Minibinder variants against an actinomycete acyl carrier protein

The target is an acyl carrier protein from Actinomycetes.

Target sequence: MTIRTEVRRFVDLGPLPSEDDNSEEGDAAFDSLEQALHAIERPINDAEAALLSGSFGADGCFGLAWTLLHLIETAPTHLPLTEPTASANPWIRRLWLRQQNALADS

Starting binder sequence: SVEELFRQLRRAARRALEEEREKAQNELEEKGEGLSFEERQAIPIAIESFFYGLAKEAEAILEEEKKKAEAIEEANGGQ

Co-folded model of the target and the binder:
């Protein structure tokens, strides 16, 4: 599977910055990540979803974490495949819980 | 400074919109019983699109107002 250039660009900008980062550098990082994230067309493939799953940060990042979560959910395979550990990023746990809820409803 | 003031205003606007986006998404997760598969895919995306649009409009307004404030500052202390 191919990782599109726009996906790699977003991932290379690093994980989403914290909302608590009140620096000019943090603001610039937010702007770059926001633009790069919204440049990725849905749906994505499974290789892209796996790579993007590493981009969650410490918090919601002014809502970008929701945008990233919904992008990942467009992949054919619903990652993660197994229950995340207690120490995993809370957004990875949220992805897993949303998948479990969807399966329970089916 | 004008620059720092508007930087903080943009962050405040983002935070306020994030709070409302979070409420909307959490309500969908809690009260989305009876939604079809297509609706469970489409409605979260519509919520995202709506709040993103509001955020971009707020940023555009703040940038315009920042430029006005900078022009006043320049006129008062310019060479």
């Amino acid at each position: 599977m191919t990782i599109r250039t726009e996906v790699r660009r977003f991932v290379d900008l690093g994980p989403l910055p914290s909302e608590d980062d009140n620096s000019e550098e943090g603001d610039a990082a937010f702007d770059s990540l926001e633009q790069a994230l919204h440049a990725i067309e849905r749906p994505i493939n499974d290789a892209e979803a796996a790579l993007l799953s590493g981009s969650f940060g410490a918090d919601g990042c002014f809502g970008l974490a929701w945008t990233l979560l919904h992008l990942i959910e467009t992949a054919p395979t619903h990652l993660p495949l197994t229950e995340p550990t207690a120490s995993a990023n809370p957004w990875i746990r949220r992805l897993w819980l949303r998948q479990q809820n969807a399966l329970a409803d089916s | 400074s004008v620059e720092e003031l508007f930087r903080q205003l943009r962050r405040a606007a983002r935070r306020a919109l994030e709070e409302e986006r979070e409420k909307a998404q959490n309500e969908l997760e809690e009260k989305g019983e009876g939604l079809s598969f297509e609706e469970r895919q489409a409605i979260p995306i519509a919520i995202e699109s709506f709040f993103y649009g509001l955020a971009k409009e707020a940023e555009a307004i703040l940038e315009e107002e920042k430029k006005k404030a900078e022009a006043i500052e320049e006129a008062n202390g310019g060479q």

All structures and binding effects described here are computed, not measured.

1. The first mutant carries R7M in helix 1 of the binder. R7 forms a salt bridge with target D27, hydrogen-bonds to N22 and the S23 backbone, and lies against E24. The edit is predicted to impair binding. Methionine still touches E24 and D27 but makes none of the polar bonds, which probably matter on this acidic surface. The starting design remains the parent, meaning the best design so far, from which the next mutant is made.

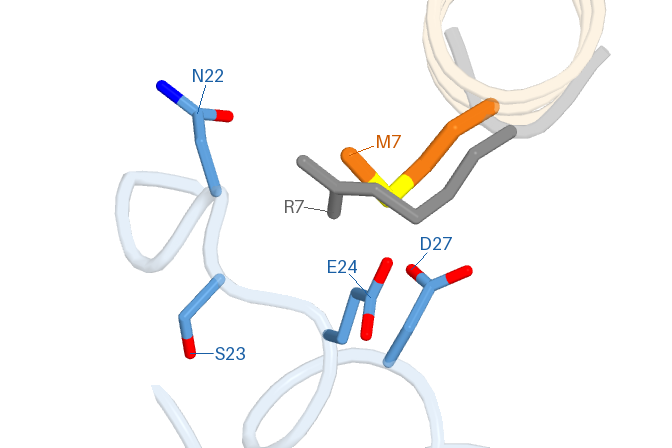
R7M beside target N22, S23, E24 and D27, with the old side chain in gray, the new one in orange and target residues in blue. Only one of the repeated predictions is pictured each time, with dashes for its possible hydrogen bonds; the text goes by what most predictions agree on, which may be fewer bonds.

2. R11Y/R40K alters both helices. R11 pairs with target D27 and hydrogen-bonds to N22 and the backbone of E19 and D21, while R40 in helix 2 pairs with target D105. Predicted binding is weaker, and neither edit is kept. K40 preserves its salt bridge, whereas Y11 touches target N22 and F62 but retains only the E19 bond. The loss of R11's polar network is a plausible cause, although the edits are not separated here.

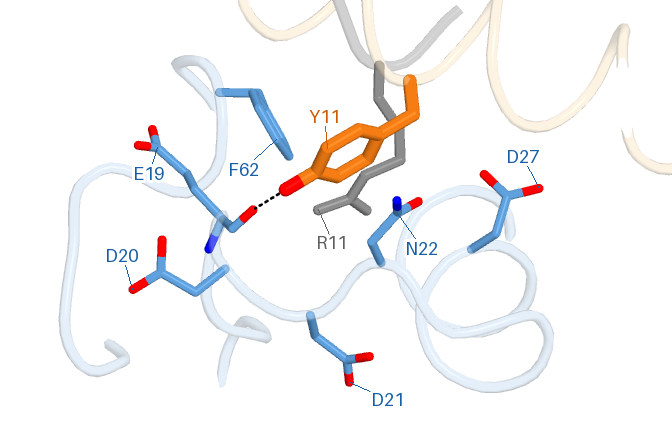
R11Y with target E19, D21, N22, D27 and F62.

3. R14W replaces a helix 1 arginine that rests on target F30 and F62 and forms a salt bridge with D31. This mutant is a better predicted binder and becomes the parent. Tryptophan gives up the salt bridge and contacts both phenylalanines, while binder Y52 gains a hydrogen bond to target E34. A broad aromatic ring probably suits this nonpolar patch better than a charged side chain does.

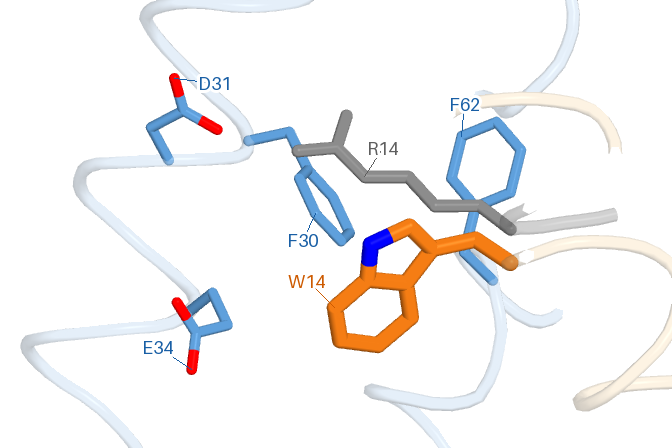
R14W among target F30, D31, E34 and F62.

4. E33K/P44A changes the binder's connecting loop, where E33 has no lasting target contact, and helix 2, where P44 grazes target H70 and R98. The pair is predicted to improve binding, and both edits are carried forward. K33 only brushes target D105, as A44 does H70, but binder E18 now reaches target G60 and binder F37 reaches target H78. Removing proline may steady the helix, and lysine may suit the nearby aspartate, but neither edit can be credited alone.

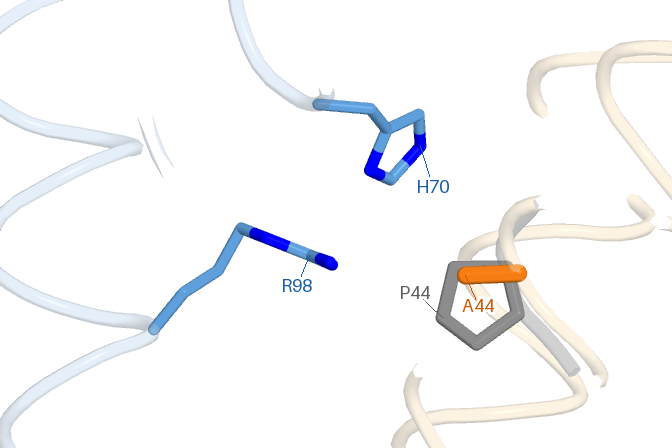
P44A near target H70 and R98.

5. Y52H exchanges a helix 2 tyrosine that lies against target E34 and H38 and hydrogen-bonds to the glutamate. Predicted binding is about the same, and the parent keeps Y52. Histidine hydrogen-bonds to both target residues and stays against H38, suggesting that either polar ring can serve here.

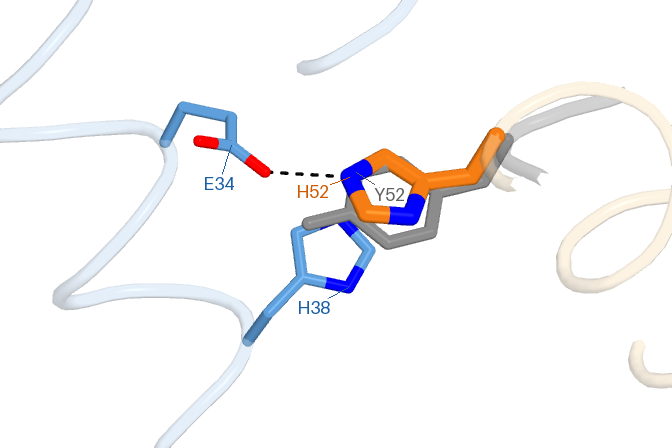
Y52H facing target E34 and H38.

6. E22K/E29M replaces two helix 1 glutamates. E22 pairs with target R94 and both touches and hydrogen-bonds to W66, while E29 pairs with target R98. The mutant is a far poorer predicted binder and is dropped. The binder sits differently on the target, and neither new residue holds a stable contact. Acidic side chains probably help position it against these arginines, which K22 could also repel, but each edit's share is unknown.

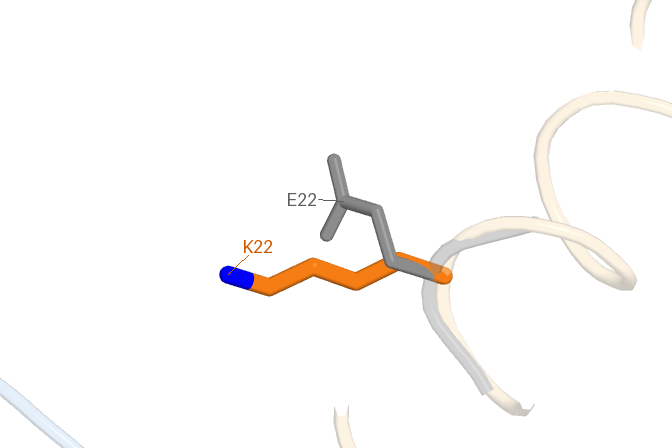
E22K, with the parent binder superposed on the mutant's pose.

7. In R15A/E18M, both edits again lie in helix 1. R15 touches target F62 and holds E19 through a salt bridge and a backbone hydrogen bond; binder E18 lies along target G60, F62 and G63, near the like-charged E19. The combination is predicted to be very harmful, so the parent stands. Both new residues touch F62 and M18 retains G63, but the E19 bonds and the G60 contact disappear, as does binder E22's hydrogen bond to target W66. These losses seem to outweigh any relief of charge repulsion.

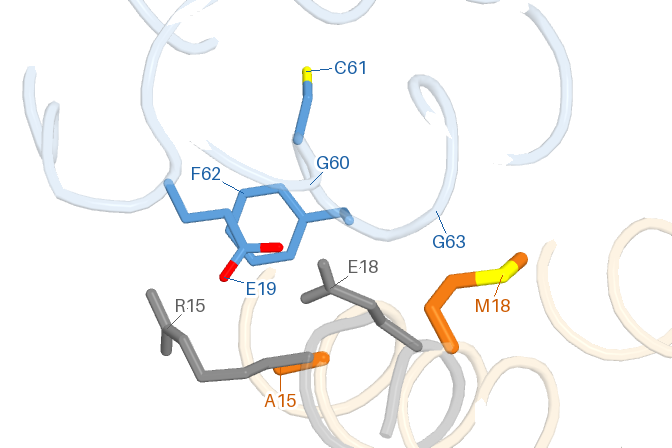
R15A/E18M with target E19 and G60 through G63.

8. R11H replaces, this time as a single edit, the arginine that links target D27 with the loop residues E19, D21 and N22. It is predicted to impair binding and is not retained. Histidine hydrogen-bonds to N22 and D27 but lacks the salt bridge and both backbone bonds, and binder R7 and Q8 each lose a hydrogen bond to target N22. As with tyrosine, the likely shortfall is the absence of arginine's charge and multiple hydrogen-bond donors.

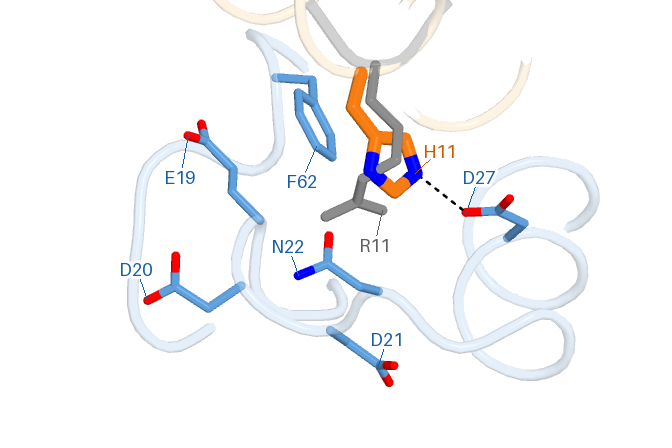
R11H with target E19, D21, N22, D27 and F62.

9. R21Q shortens a helix 1 residue that contacts target G63 and W66 and hydrogen-bonds to T67 and the G63 backbone. Predicted binding is stronger, making this mutant the parent. Glutamine keeps only the W66 contact, but binder A44 and I45 settle against target H70, and binder E48 gains a salt bridge with target R42. The smaller, neutral residue may let helix 2 seat more closely, repaying the lost hydrogen bonds.

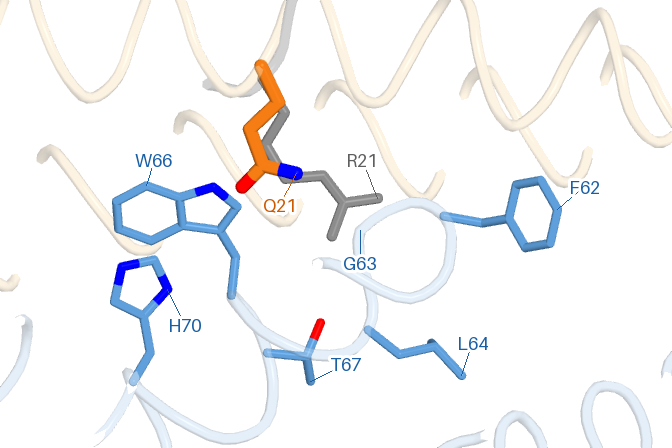
R21Q near target G63, W66, T67 and H70.

10. A44V enlarges the helix 2 alanine that sits against target H70. The edit is predicted to be harmful, and A44 stays. Valine still touches H70, but binder F37, Q41 and I45 lose contacts with target A102, E73 and H70, respectively. Its branched side chain may hold the helix away from the target.

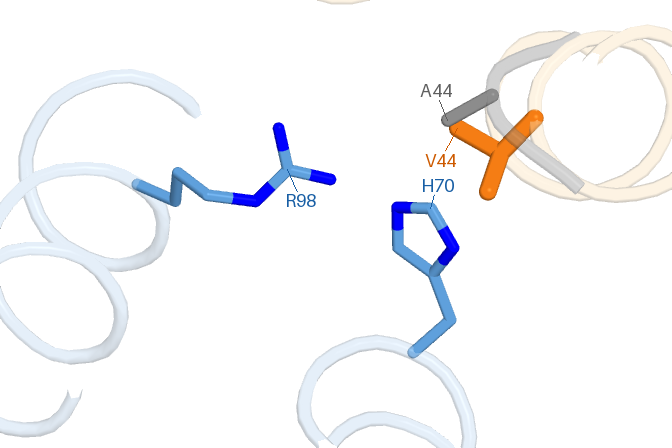
A44V near target H70 and R98.

11. E18D trims the helix 1 glutamate lying along target G60, F62 and G63. This edit is predicted to be harmless but brings no gain, so the parent retains E18. Aspartate trades the G60 contact for a hydrogen bond to the G63 backbone and remains near target E19. The two changes may roughly cancel.

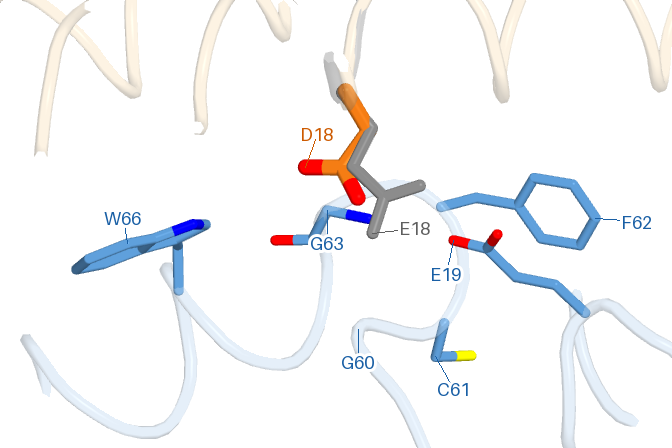
E18D with target E19, G60, F62, G63 and W66.

12. K33R/Q41L changes the loop lysine that brushes target D105 and a helix 2 glutamine that hydrogen-bonds to the backbone of target E73. Together the edits are predicted to be helpful, and both enter the parent. R33 forms a salt bridge with D105, and L41 nestles against target H70, E73 and T74. Either the charge pair or the broader packing could account for the gain.

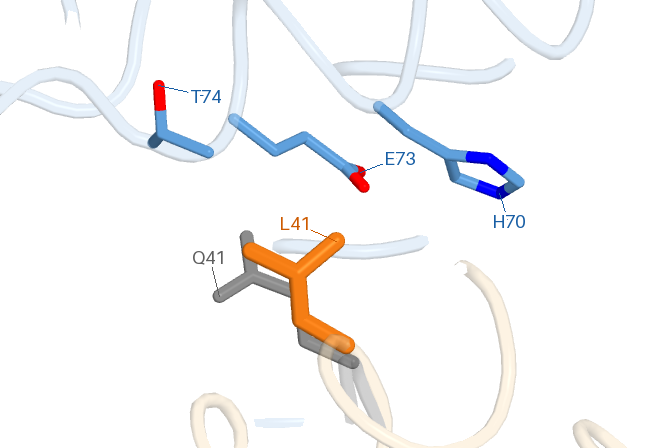
Q41L beside target H70, E73 and T74.

13. R33K reverts the loop arginine paired with target D105, leaving L41 in place. Predicted binding is essentially unchanged, and R33 stays in the parent. Lysine touches D105 without forming the salt bridge. That bridge therefore appears dispensable, which points to Q41L as the main source of the preceding gain.

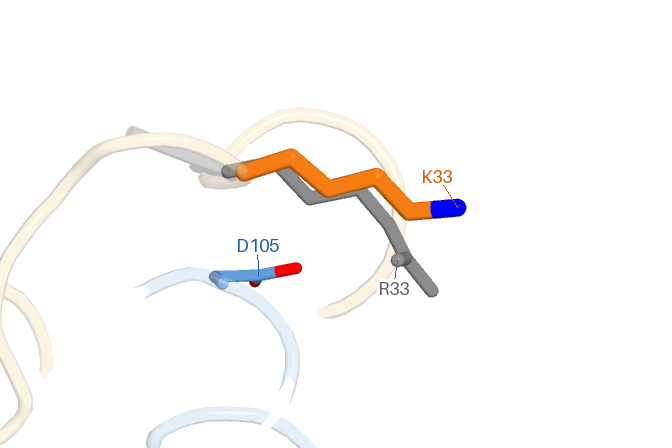
R33K next to target D105.

14. E48A truncates a helix 2 glutamate that pairs with target R42 and hydrogen-bonds to T67 and H70, lying against both. The edit is predicted to impair binding severely and is discarded. The mutant cannot be placed reliably on the target, so no new contacts can be assigned. Alanine can make none of these side-chain bonds, which probably anchor helix 2.

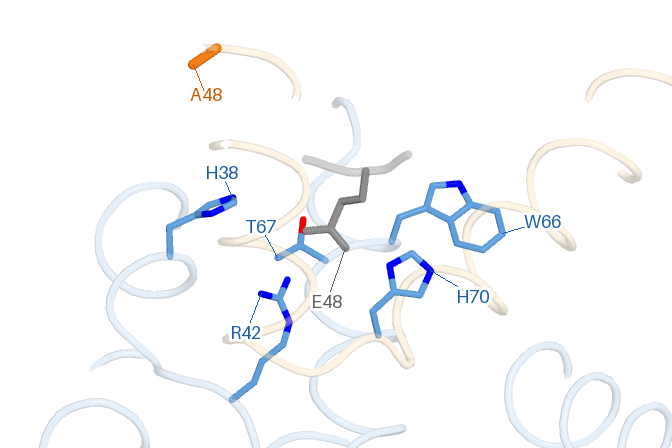
E48A, with the mutant superposed on the parent's pose beside target H38, R42, W66, T67 and H70.

15. G34K adds a side chain at a binder loop glycine that has no persistent target contact. Predicted binding is much weaker, and glycine is kept. Lysine also finds no lasting partner, while the distant binder R7 loses its hydrogen bonds to target N22 and S23. Local contacts do not explain the result; glycine may permit a turn that sets the angle between the helices.

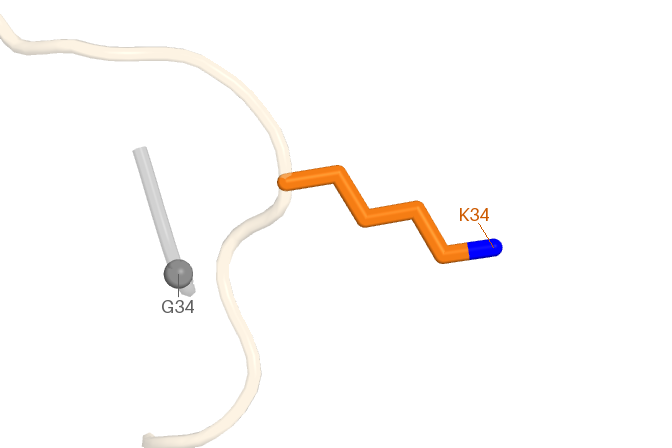
G34K, with the parent binder overlaid on the mutant's pose.

16. F37N replaces a phenylalanine near the start of helix 2 that rests against target E73, H78 and A102. The result is a much poorer predicted binder, and the edit is rejected. The binder adopts another pose, in which N37 has no stable target contact. A small polar amide probably cannot replace the ring that secures this end of the helix.

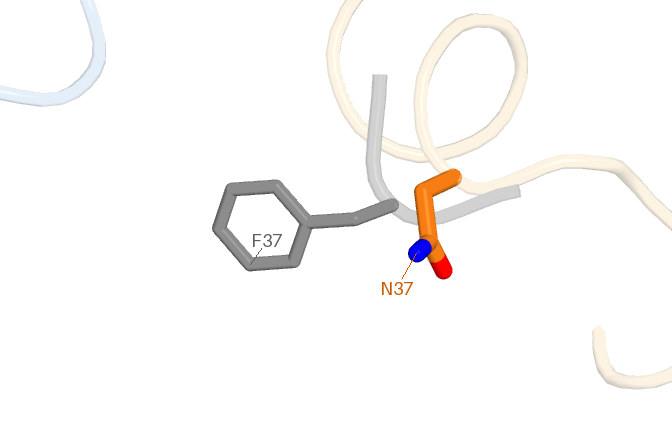
F37N, with the parent binder aligned to the mutant's pose.

The best design overall is mutant 12, which differs from the starting binder by R14W/R21Q/E33R/Q41L/P44A. Its predicted binding is far stronger than that of the start, and its interface is modelled with confidence.

Final binder sequence: SVEELFRQLRRAAWRALEEEQEKAQNELEEKGRGLSFEERLAIAIAIESFFYGLAKEAEAILEEEKKKAEAIEEANGGQ

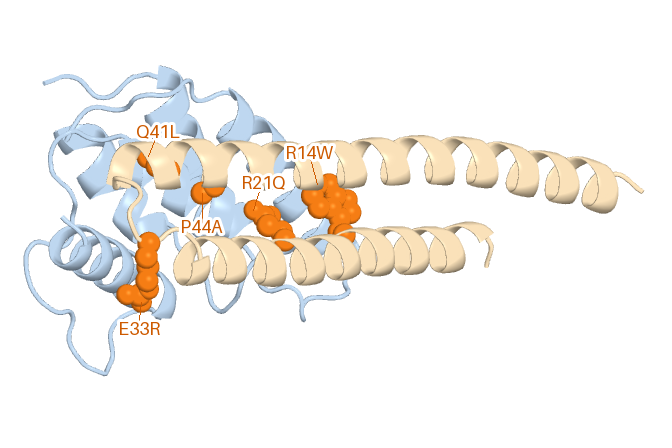
The final complex, with the target in pale blue, the binder in pale orange and the side chains that differ from the start as orange spheres.

Against this target, the predictions favor a helix 1 whose charges complement the surface beneath it. Binder R7, R11 and R15 engage the acidic stretch from target E19 to D27, including its exposed backbone, while binder E22 and E29 meet target R94 and R98. The evidence for positions 15, 22 and 29 comes only from paired edits. Between these charged regions, tryptophan is favored over arginine at binder position 14, against target F30 and F62, and glutamine over arginine at position 21, beside target W66.

On helix 2, the predictions favor glutamate at position 48 to bond with target R42, T67 and H70. They also favor nonpolar packing around target H70 to H78, with phenylalanine at binder position 37, leucine at 41 and a small alanine at 44. The binder tolerates glutamate or aspartate at 18, lysine or arginine at 33, and tyrosine or histidine at 52. The changes disfavored for predicted binding are removing the charged anchors of either helix, putting a small polar residue at 37 or a branched one at 44, and replacing the loop glycine at 34 with lysine.